# Mutations in a helical minibinder against an SCP2 domain-containing protein

The binder covers a mostly helical surface of its target, an SCP2 domain-containing protein. Alanine, methionine, leucine, isoleucine and proline form a nonpolar patch there, bordered by charged and polar side chains. All structures described here are computed, and so is each verdict on whether a mutation strengthens, weakens or maintains binding; nothing is measured.

Target sequence: MGSSSFRSPQEFREVIDQIFGLMDGDEMGPQLRDADVPQRFEFEDLDLVVNVRAARPDEDGRYIVWEWTDDVDWEPKVRMEMSSETANKYFQGKENIAMAIARRRIKTGGDIKAALALIPVVKPVYARYVDLVEREYPHLKV

Starting binder, 76 residues: SEEERREVRRRAEELVEEIRRIMEEMKGHDASIYLEQVREVENAGDEASPEERYEALRLLPEAARAYKERLERRAQ

Backbone model:
Amino acid sequence: MGSSSFRSPQEFREVIDQIFGLMDGDEMGPQLRDADVPQRFEFEDLDLVVNVRAARPDEDGRYIVWEWTDDVDWEPKVRMEMSSETANKYFQGKENIAMAIARRRIKTGGDIKAALALIPVVKPVYARYVDLVEREYPHLKV
Amino acid sequence: SEEERREVRRRAEELVEEIRRIMEEMKGHDASIYLEQVREVENAGDEASPEERYEALRLLPEAARAYKERLERRAQ
Repeated sequence: MGSSSFRSPQEFREVIDQIFGLMDGDEMGPQLRDADVPQRFEFEDLDLVVNVRAARPDEDGRYIVWEWTDDVDWEPKVRMEMSSETANKYFQGKENIAMAIARRRIKTGGDIKAALALIPVVKPVYARYVDLVEREYPHLKV
Repeated sequence: SEEERREVRRRAEELVEEIRRIMEEMKGHDASIYLEQVREVENAGDEASPEERYEALRLLPEAARAYKERLERRAQ
């Protein structure tokens, strides 16, 4: 297993939590909640799993909810497995997602087209990730 | 073989044109990220085989159509 540019799995979680936090805002959140595409992401090199879903009606103030767990009581519509390095490159524009899937750097299951259809909605995330890396995590720059 | 490679390239070109047509149907909406992905796949050169490029492009028309359908539902 190649080494990760992330200093620890906790650092990866901190970065990804900030990205999901942006998605859970008024700019992107309403469309993500309406789309209702439950997704599971696995990062084998760090032994981490995160599950993301639309907020339920009783989860006031939220559009999406994510949980760092192997164990949820619902079925994801889409599953994706990748290394933390692939994720880092993807968010910095150094990894084409369609090519990554075709070359199996991202392993997928379920209705991947539903997840790919959300890319235009979350487009603002890419610039925000690059800004975050440049300011707070320069060791992640690719 | 050469003939297999030529046929895969032809099929990939057909998918690229389908994607471009779908993008034209969504004028007025920012879906440029799909076009960026198409250009990157077309420009992969020796990094990717024709088969890999075809597989990469195969999902994009369906993703673009799904996005278009969501926009139409949201406009209601």

The binder meets the target mainly through its second and third helices. On helix 2, I33 and Y34 lie against target P120, while Q37 and E40 hydrogen-bond to target N96. On helix 3, A56 and L60 cover target A98, L59 meets target L116, and E52 pairs with target R103. Each variant is made from the best design so far and compared with it. Mutations always refer to the binder.

## R74Q

R74Q leaves predicted binding about the same. Near the end of helix 3, the arginine rests on target Q31 and forms a salt bridge with target D34, whereas the shorter, neutral glutamine only grazes target D34 and A35. This peripheral salt bridge appears dispensable. The starting design is retained.

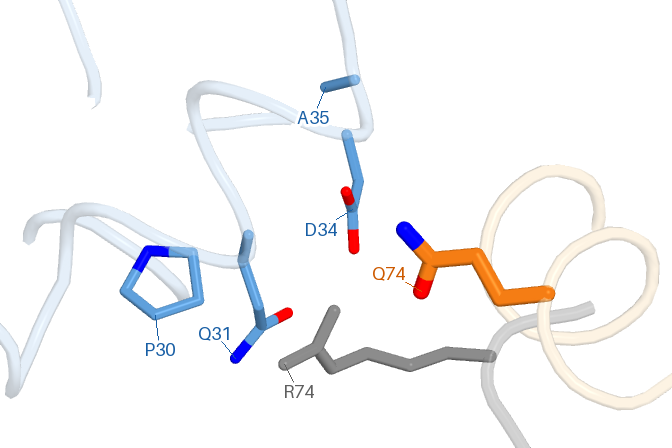
R74Q beside target Q31, D34 and A35, with the old side chain in gray, the new one in orange and target residues in blue. Only one of the repeated predictions is pictured each time, with dashes for its possible hydrogen bonds; the text goes by what most predictions agree on, which may be fewer bonds.

## A63G+R74A

The A63G+R74A variant ranks higher and becomes the best design so far. In helix 3, A63 sits against target L116, while glycine only skims target K113, L116 and A117. A74 keeps none of the arginine's contacts. Elsewhere, binder Y34 gains packing against target I119. Removing the methyl group at 63 may let the helices settle differently, but neither mutation can be credited alone.

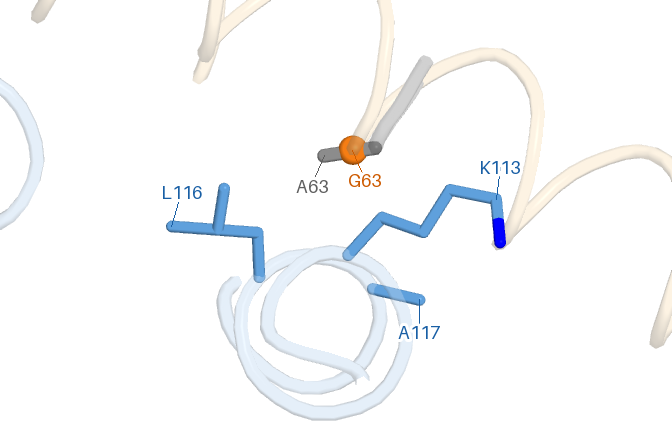
A63G with target K113, L116 and A117.

## L59K+L60E

L59K+L60E is predicted to diminish binding greatly and is discarded. Both helix 3 leucines cover target A98, and L59 also reaches target I101 and L116. The variant cannot be placed reliably on the target, so its contacts are unknown. A likely cause is the cost of burying charged groups against a nonpolar patch.

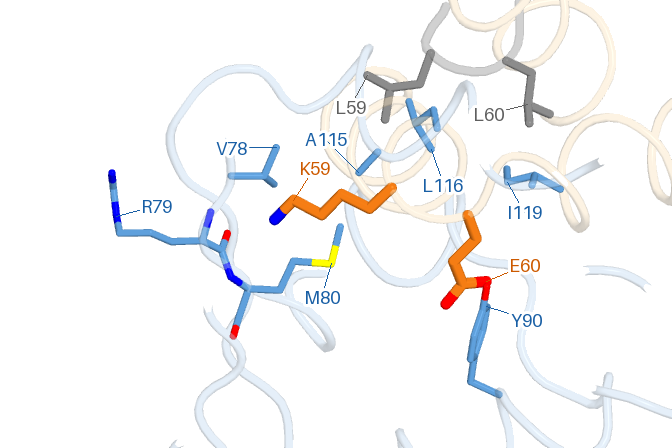
L59K+L60E laid onto the earlier design's pose, with target residues including A115, L116 and I119.

## Y34Q+E62Y

With Y34Q+E62Y, the design ranks far lower, and the pair is dropped. Y34 hydrogen-bonds to the backbone of target L116 and lies against target I119 and P120; glutamine keeps only a faint contact with that proline. On helix 3, Y62 packs against target K113, which the glutamate hardly reaches. Losing the ring at 34 seems the likelier cause, although the effects are not separated.

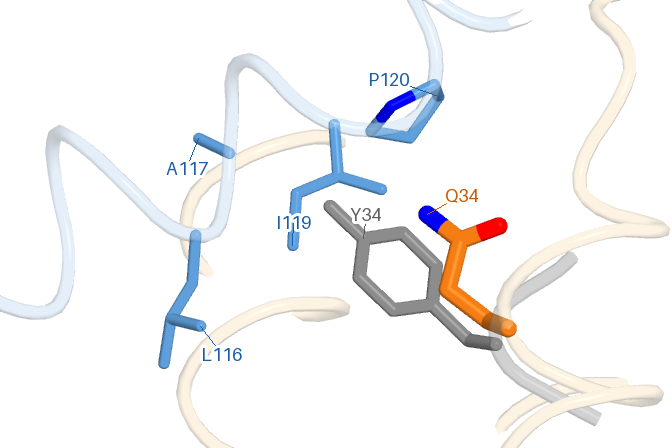
Y34Q with target L116, A117, I119 and P120.

## E36W+L60F

The E36W+L60F variant is predicted to bind much more weakly and is not kept. On helix 2, E36 forms a salt bridge with target K123, while tryptophan merely brushes target G93. F60 covers target A98 as leucine does, but binder E40 loses its hydrogen bond to target N96. Either bulky ring could be disturbing the fit.

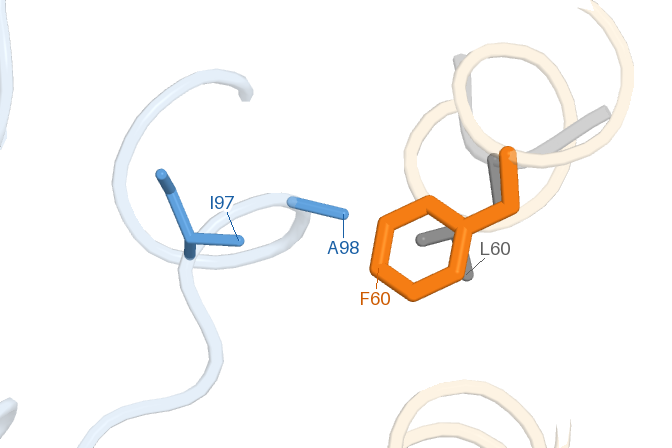
L60F with target I97 and A98.

## R70L

R70L is predicted to boost binding and is carried forward. The helix 3 arginine hydrogen-bonds to target Q31 and touches target A35, and leucine retains only the latter contact. No new contact explains the gain. A less flexible, uncharged side chain may simply cost less to hold against an alanine.

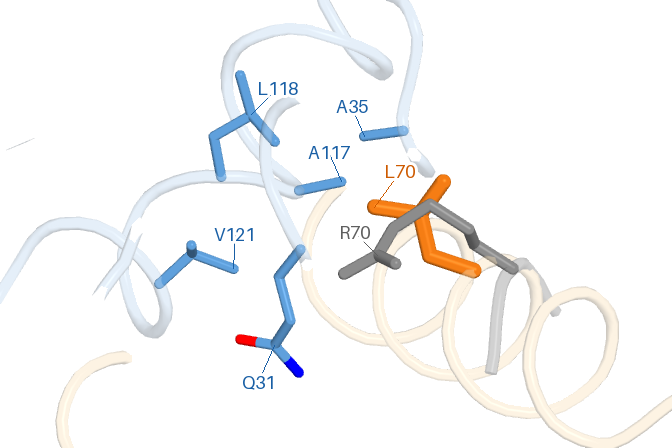
R70L with target Q31, A35, A117, L118 and V121.

## E36D

E36D ranks about level with the best design so far, which stands. In that design E36 only just reaches target K123, and aspartate, one carbon shorter, has no persistent target contact. This charge pairing comes and goes between models and probably contributes little.

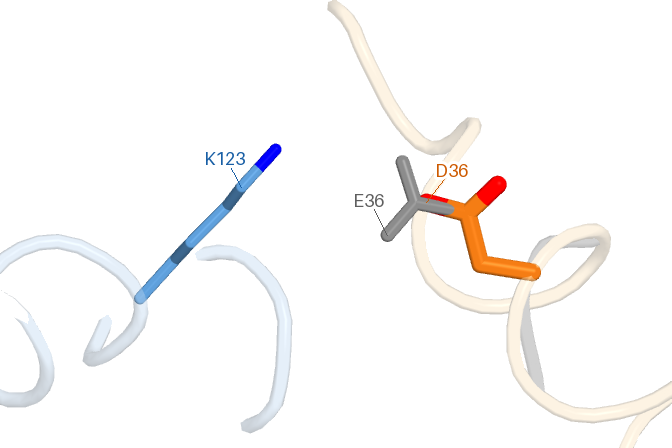
E36D with target K123.

## Y34L

Y34L is predicted to bind more weakly, so tyrosine stays. Leucine still packs against target I119 and P120 but cannot hydrogen-bond to the backbone of target L116, and binder L59 also loses contact with that residue. This single mutation suggests that nonpolar bulk alone cannot replace the tyrosine's ring and hydroxyl.

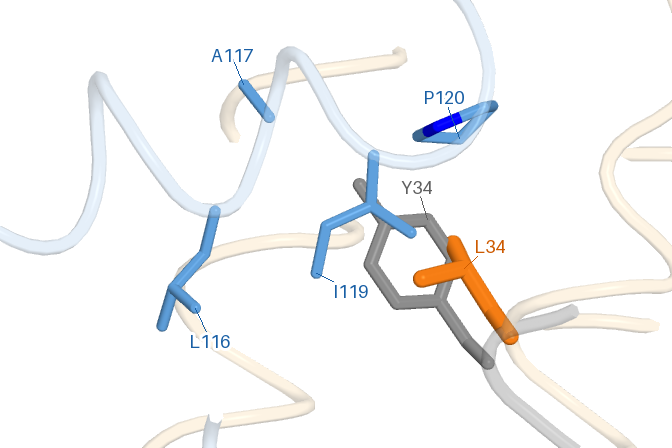
Y34L with target L116, A117, I119 and P120.

## A56Q+Y67R

A56Q+Y67R ranks far lower and is set aside. On helix 3, A56 fits against target A98 and M99, and Y67 spreads over target A117, P120 and V121. No dependable bound arrangement emerges for the variant. Glutamine may crowd a tight space, and arginine may suit the nonpolar surface poorly; either could account for the result.

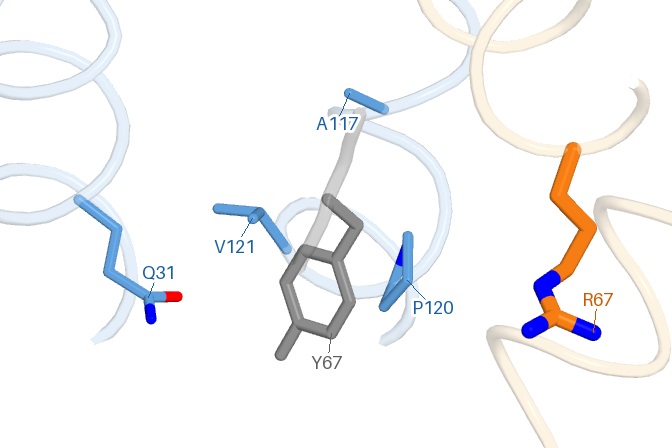
Y67R laid onto the earlier design's pose, with target Q31, A117, P120 and V121.

## M23V+D30G

M23V+D30G is predicted to bind more tightly, and both mutations are kept. Position 23 in helix 1 makes no lasting target contact with either side chain, and loop position 30 only grazes target P120 before and after. Binder Q37 trades packing against target N96 for a hydrogen bond, while some packing is lost elsewhere. These contacts do not clearly explain the gain, though glycine may relax the loop.

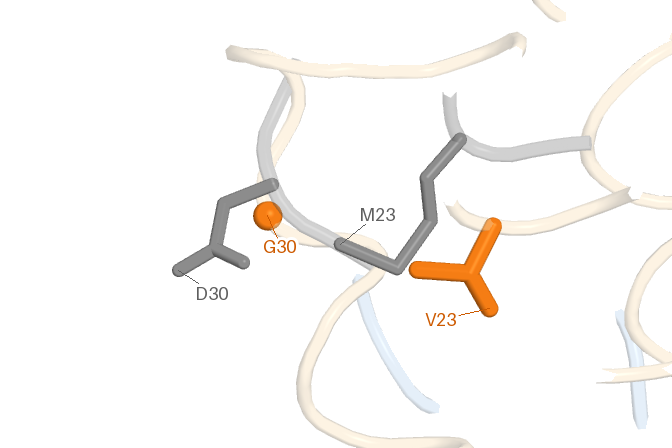
D30G and M23V, with no target residue close enough to be drawn.

## E13R+P61L

Adding E13R+P61L gives a design that ranks higher and becomes the best so far. Neither position, in helices 1 and 3 respectively, holds a target contact before or after. Binder Q37 gains packing against target I119 and binder E55 against target A102, as other contacts lapse. Proline interrupts helical hydrogen bonding, so its replacement plausibly steadies helix 3, but a contribution from E13R cannot be excluded.

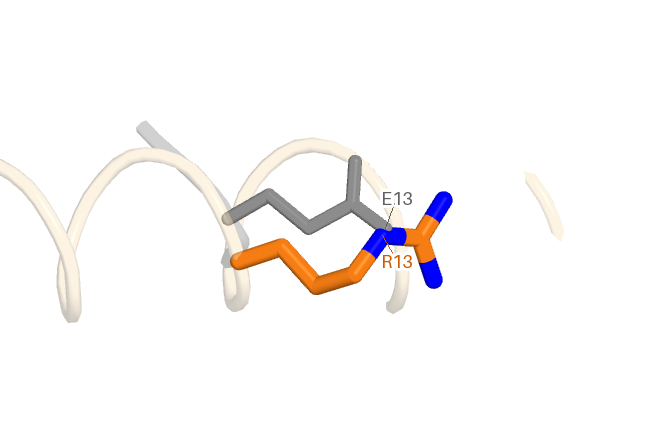
E13R, with no target residue near enough to show.

## A66D+L70Y

Predicted binding is essentially unchanged by A66D+L70Y, and neither is adopted. On helix 3, D66 keeps the alanine's contact with target K113 and adds a salt bridge, but sits near the like charge of target D111. Y70 retains target A35 and adds packing and a hydrogen bond to target D34. Repulsion and the cost of shedding water may cancel these additions.

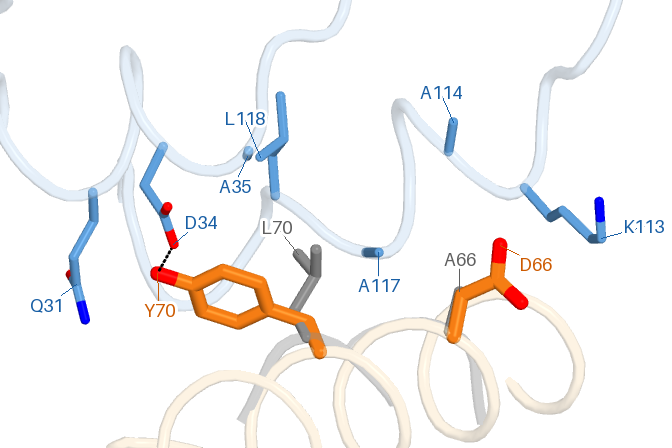
L70Y and A66D with target residues including Q31, D34, A35 and K113.

## V8L+E17A

V8L+E17A ranks about the same and is not carried forward. Both positions lie in helix 1, and neither the old nor the new side chains engage the target. Binder E52 picks up a contact with target A102, without evident benefit.

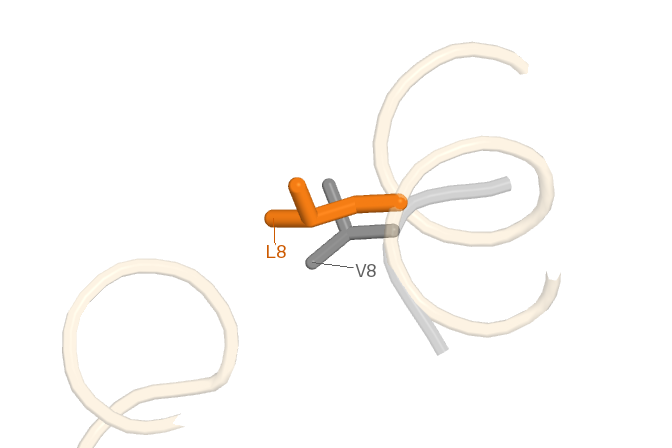
V8L, with no target residue within drawing distance.

## E52Q+G63F

E52Q+G63F is predicted to diminish binding and is rejected. Q52 still lies against target R103 but loses the salt bridge. F63 presses on target K113 and L116, which glycine only skims, while binder Y34 and Q37 lose packing against target I119 and binder L59 loses target L116. The ring may wedge the surfaces apart, although the missing charge could also matter.

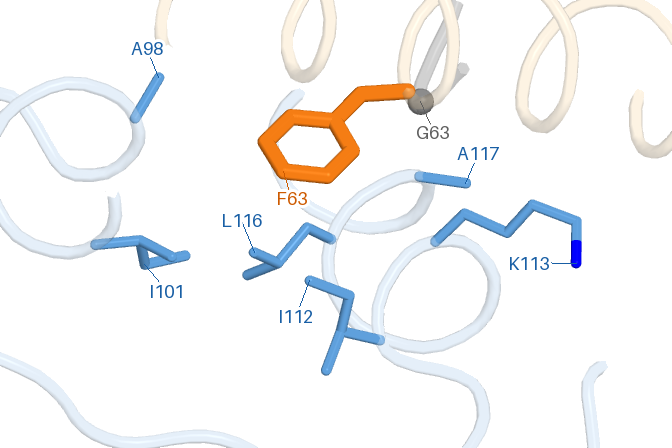
G63F with target residues including I112, K113, L116 and A117.

## E36Q+A44F

The ranking holds steady with E36Q+A44F, so the best design so far remains. Q36 gives up the salt bridge to target K123. Further along helix 2, F44 rests on target M99, which alanine scarcely reaches. The two effects may offset each other, or both may be small.

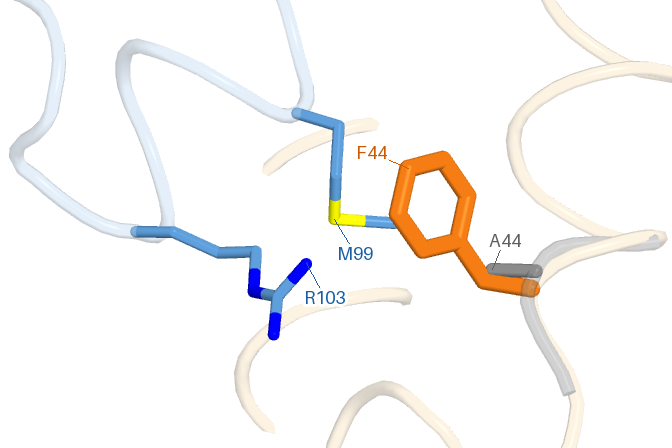
A44F with target M99 and R103.

## Y34G+A56S

The Y34G+A56S variant ranks lower and is dropped. Glycine loses the tyrosine's contacts with target L116, I119 and P120, and neighbouring binder I33 loses target I119 and K123. S56 preserves the alanine's packing against target A98 and M99. Given the Y34L result, the missing tyrosine is the likelier cause, though serine is not tested alone.

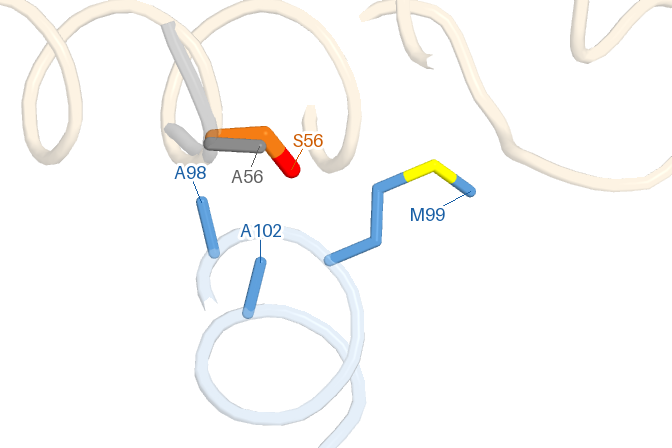
A56S with target A98, M99 and A102.

## Q37Y+E52D

Q37Y+E52D is predicted to bind about as tightly as the best design so far and is not adopted. Y37 keeps the glutamine's backbone hydrogen bond to target N96 and its contact with target I119, adding packing against target N96 and a hydrogen bond to target Y126. D52 maintains the salt bridge with target R103. Both positions seem tolerant when their existing interactions survive.

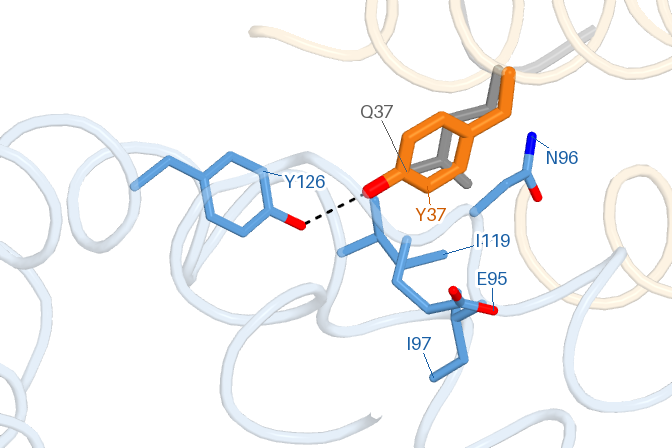
Q37Y with target residues including N96, I119 and Y126.

## E17A

On its own, E17A makes no appreciable difference to the ranking and is not kept. Neither glutamate nor alanine at this helix 1 position engages the target, consistent with the neutral result of V8L+E17A.

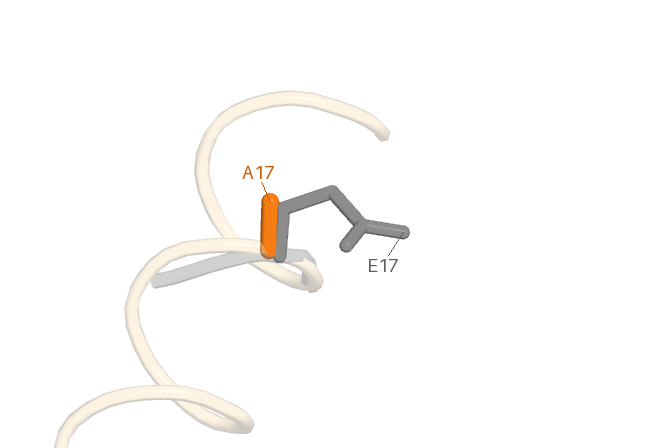
E17A, with no target residue close enough to appear.

## E13R+M23V+D30G+P61L+A63G+R70L+R74A

The best design overall is the one reached with E13R+P61L, which also carries A63G+R74A, R70L and M23V+D30G. It ranks far higher than the starting design, and its interface is predicted with confidence.

Final sequence: SEEERREVRRRARELVEEIRRIVEEMKGHGASIYLEQVREVENAGDEASPEERYEALRLLLEGARAYKELLERAAQ

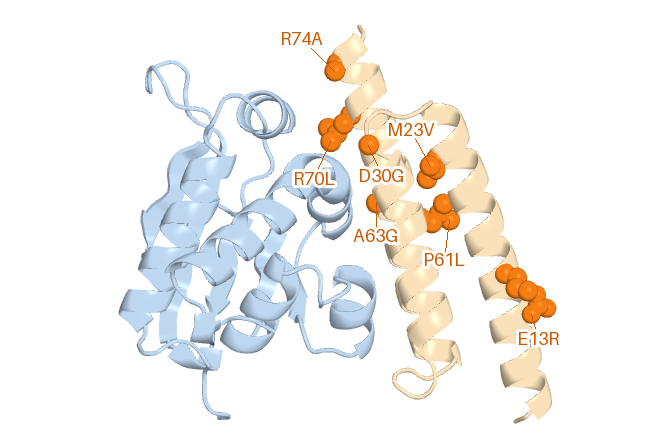
The whole final complex, with the target in pale blue, the binder in pale orange and side chains that differ from the start as orange spheres.

## What the target wants from a binder

The predictions favor a close nonpolar fit along helix 3. A small A56 and leucines at 59 and 60 together cover target A98, M99, I101 and L116, while Y67 lies over target A117 and P120. At 70, leucine is preferred to arginine beside target A35. On helix 2, I33 and Y34 cover target I119 and P120. Tyrosine at 34 has particularly direct support, probably because it combines packing with a hydrogen bond to the target backbone.

Around this core, the favored designs keep Q37 and E40 near target N96 and an acidic residue at 52 opposite target R103. The salt bridges from binder positions 36 and 74 seem optional, and variants adding contacts at 37, 44, 66 or 70 bring no net gain. The binder's own structure also appears to matter, since the favored pairs include a loop glycine at 30 and removal of the helical proline at 61.

The predictions argue against replacing Y34. Less certainly, because the evidence comes from paired mutations, they also disfavor charges at 59, 60 or 67 and bulkier side chains at 56, 60 or 63, where the binder already lies close to the target.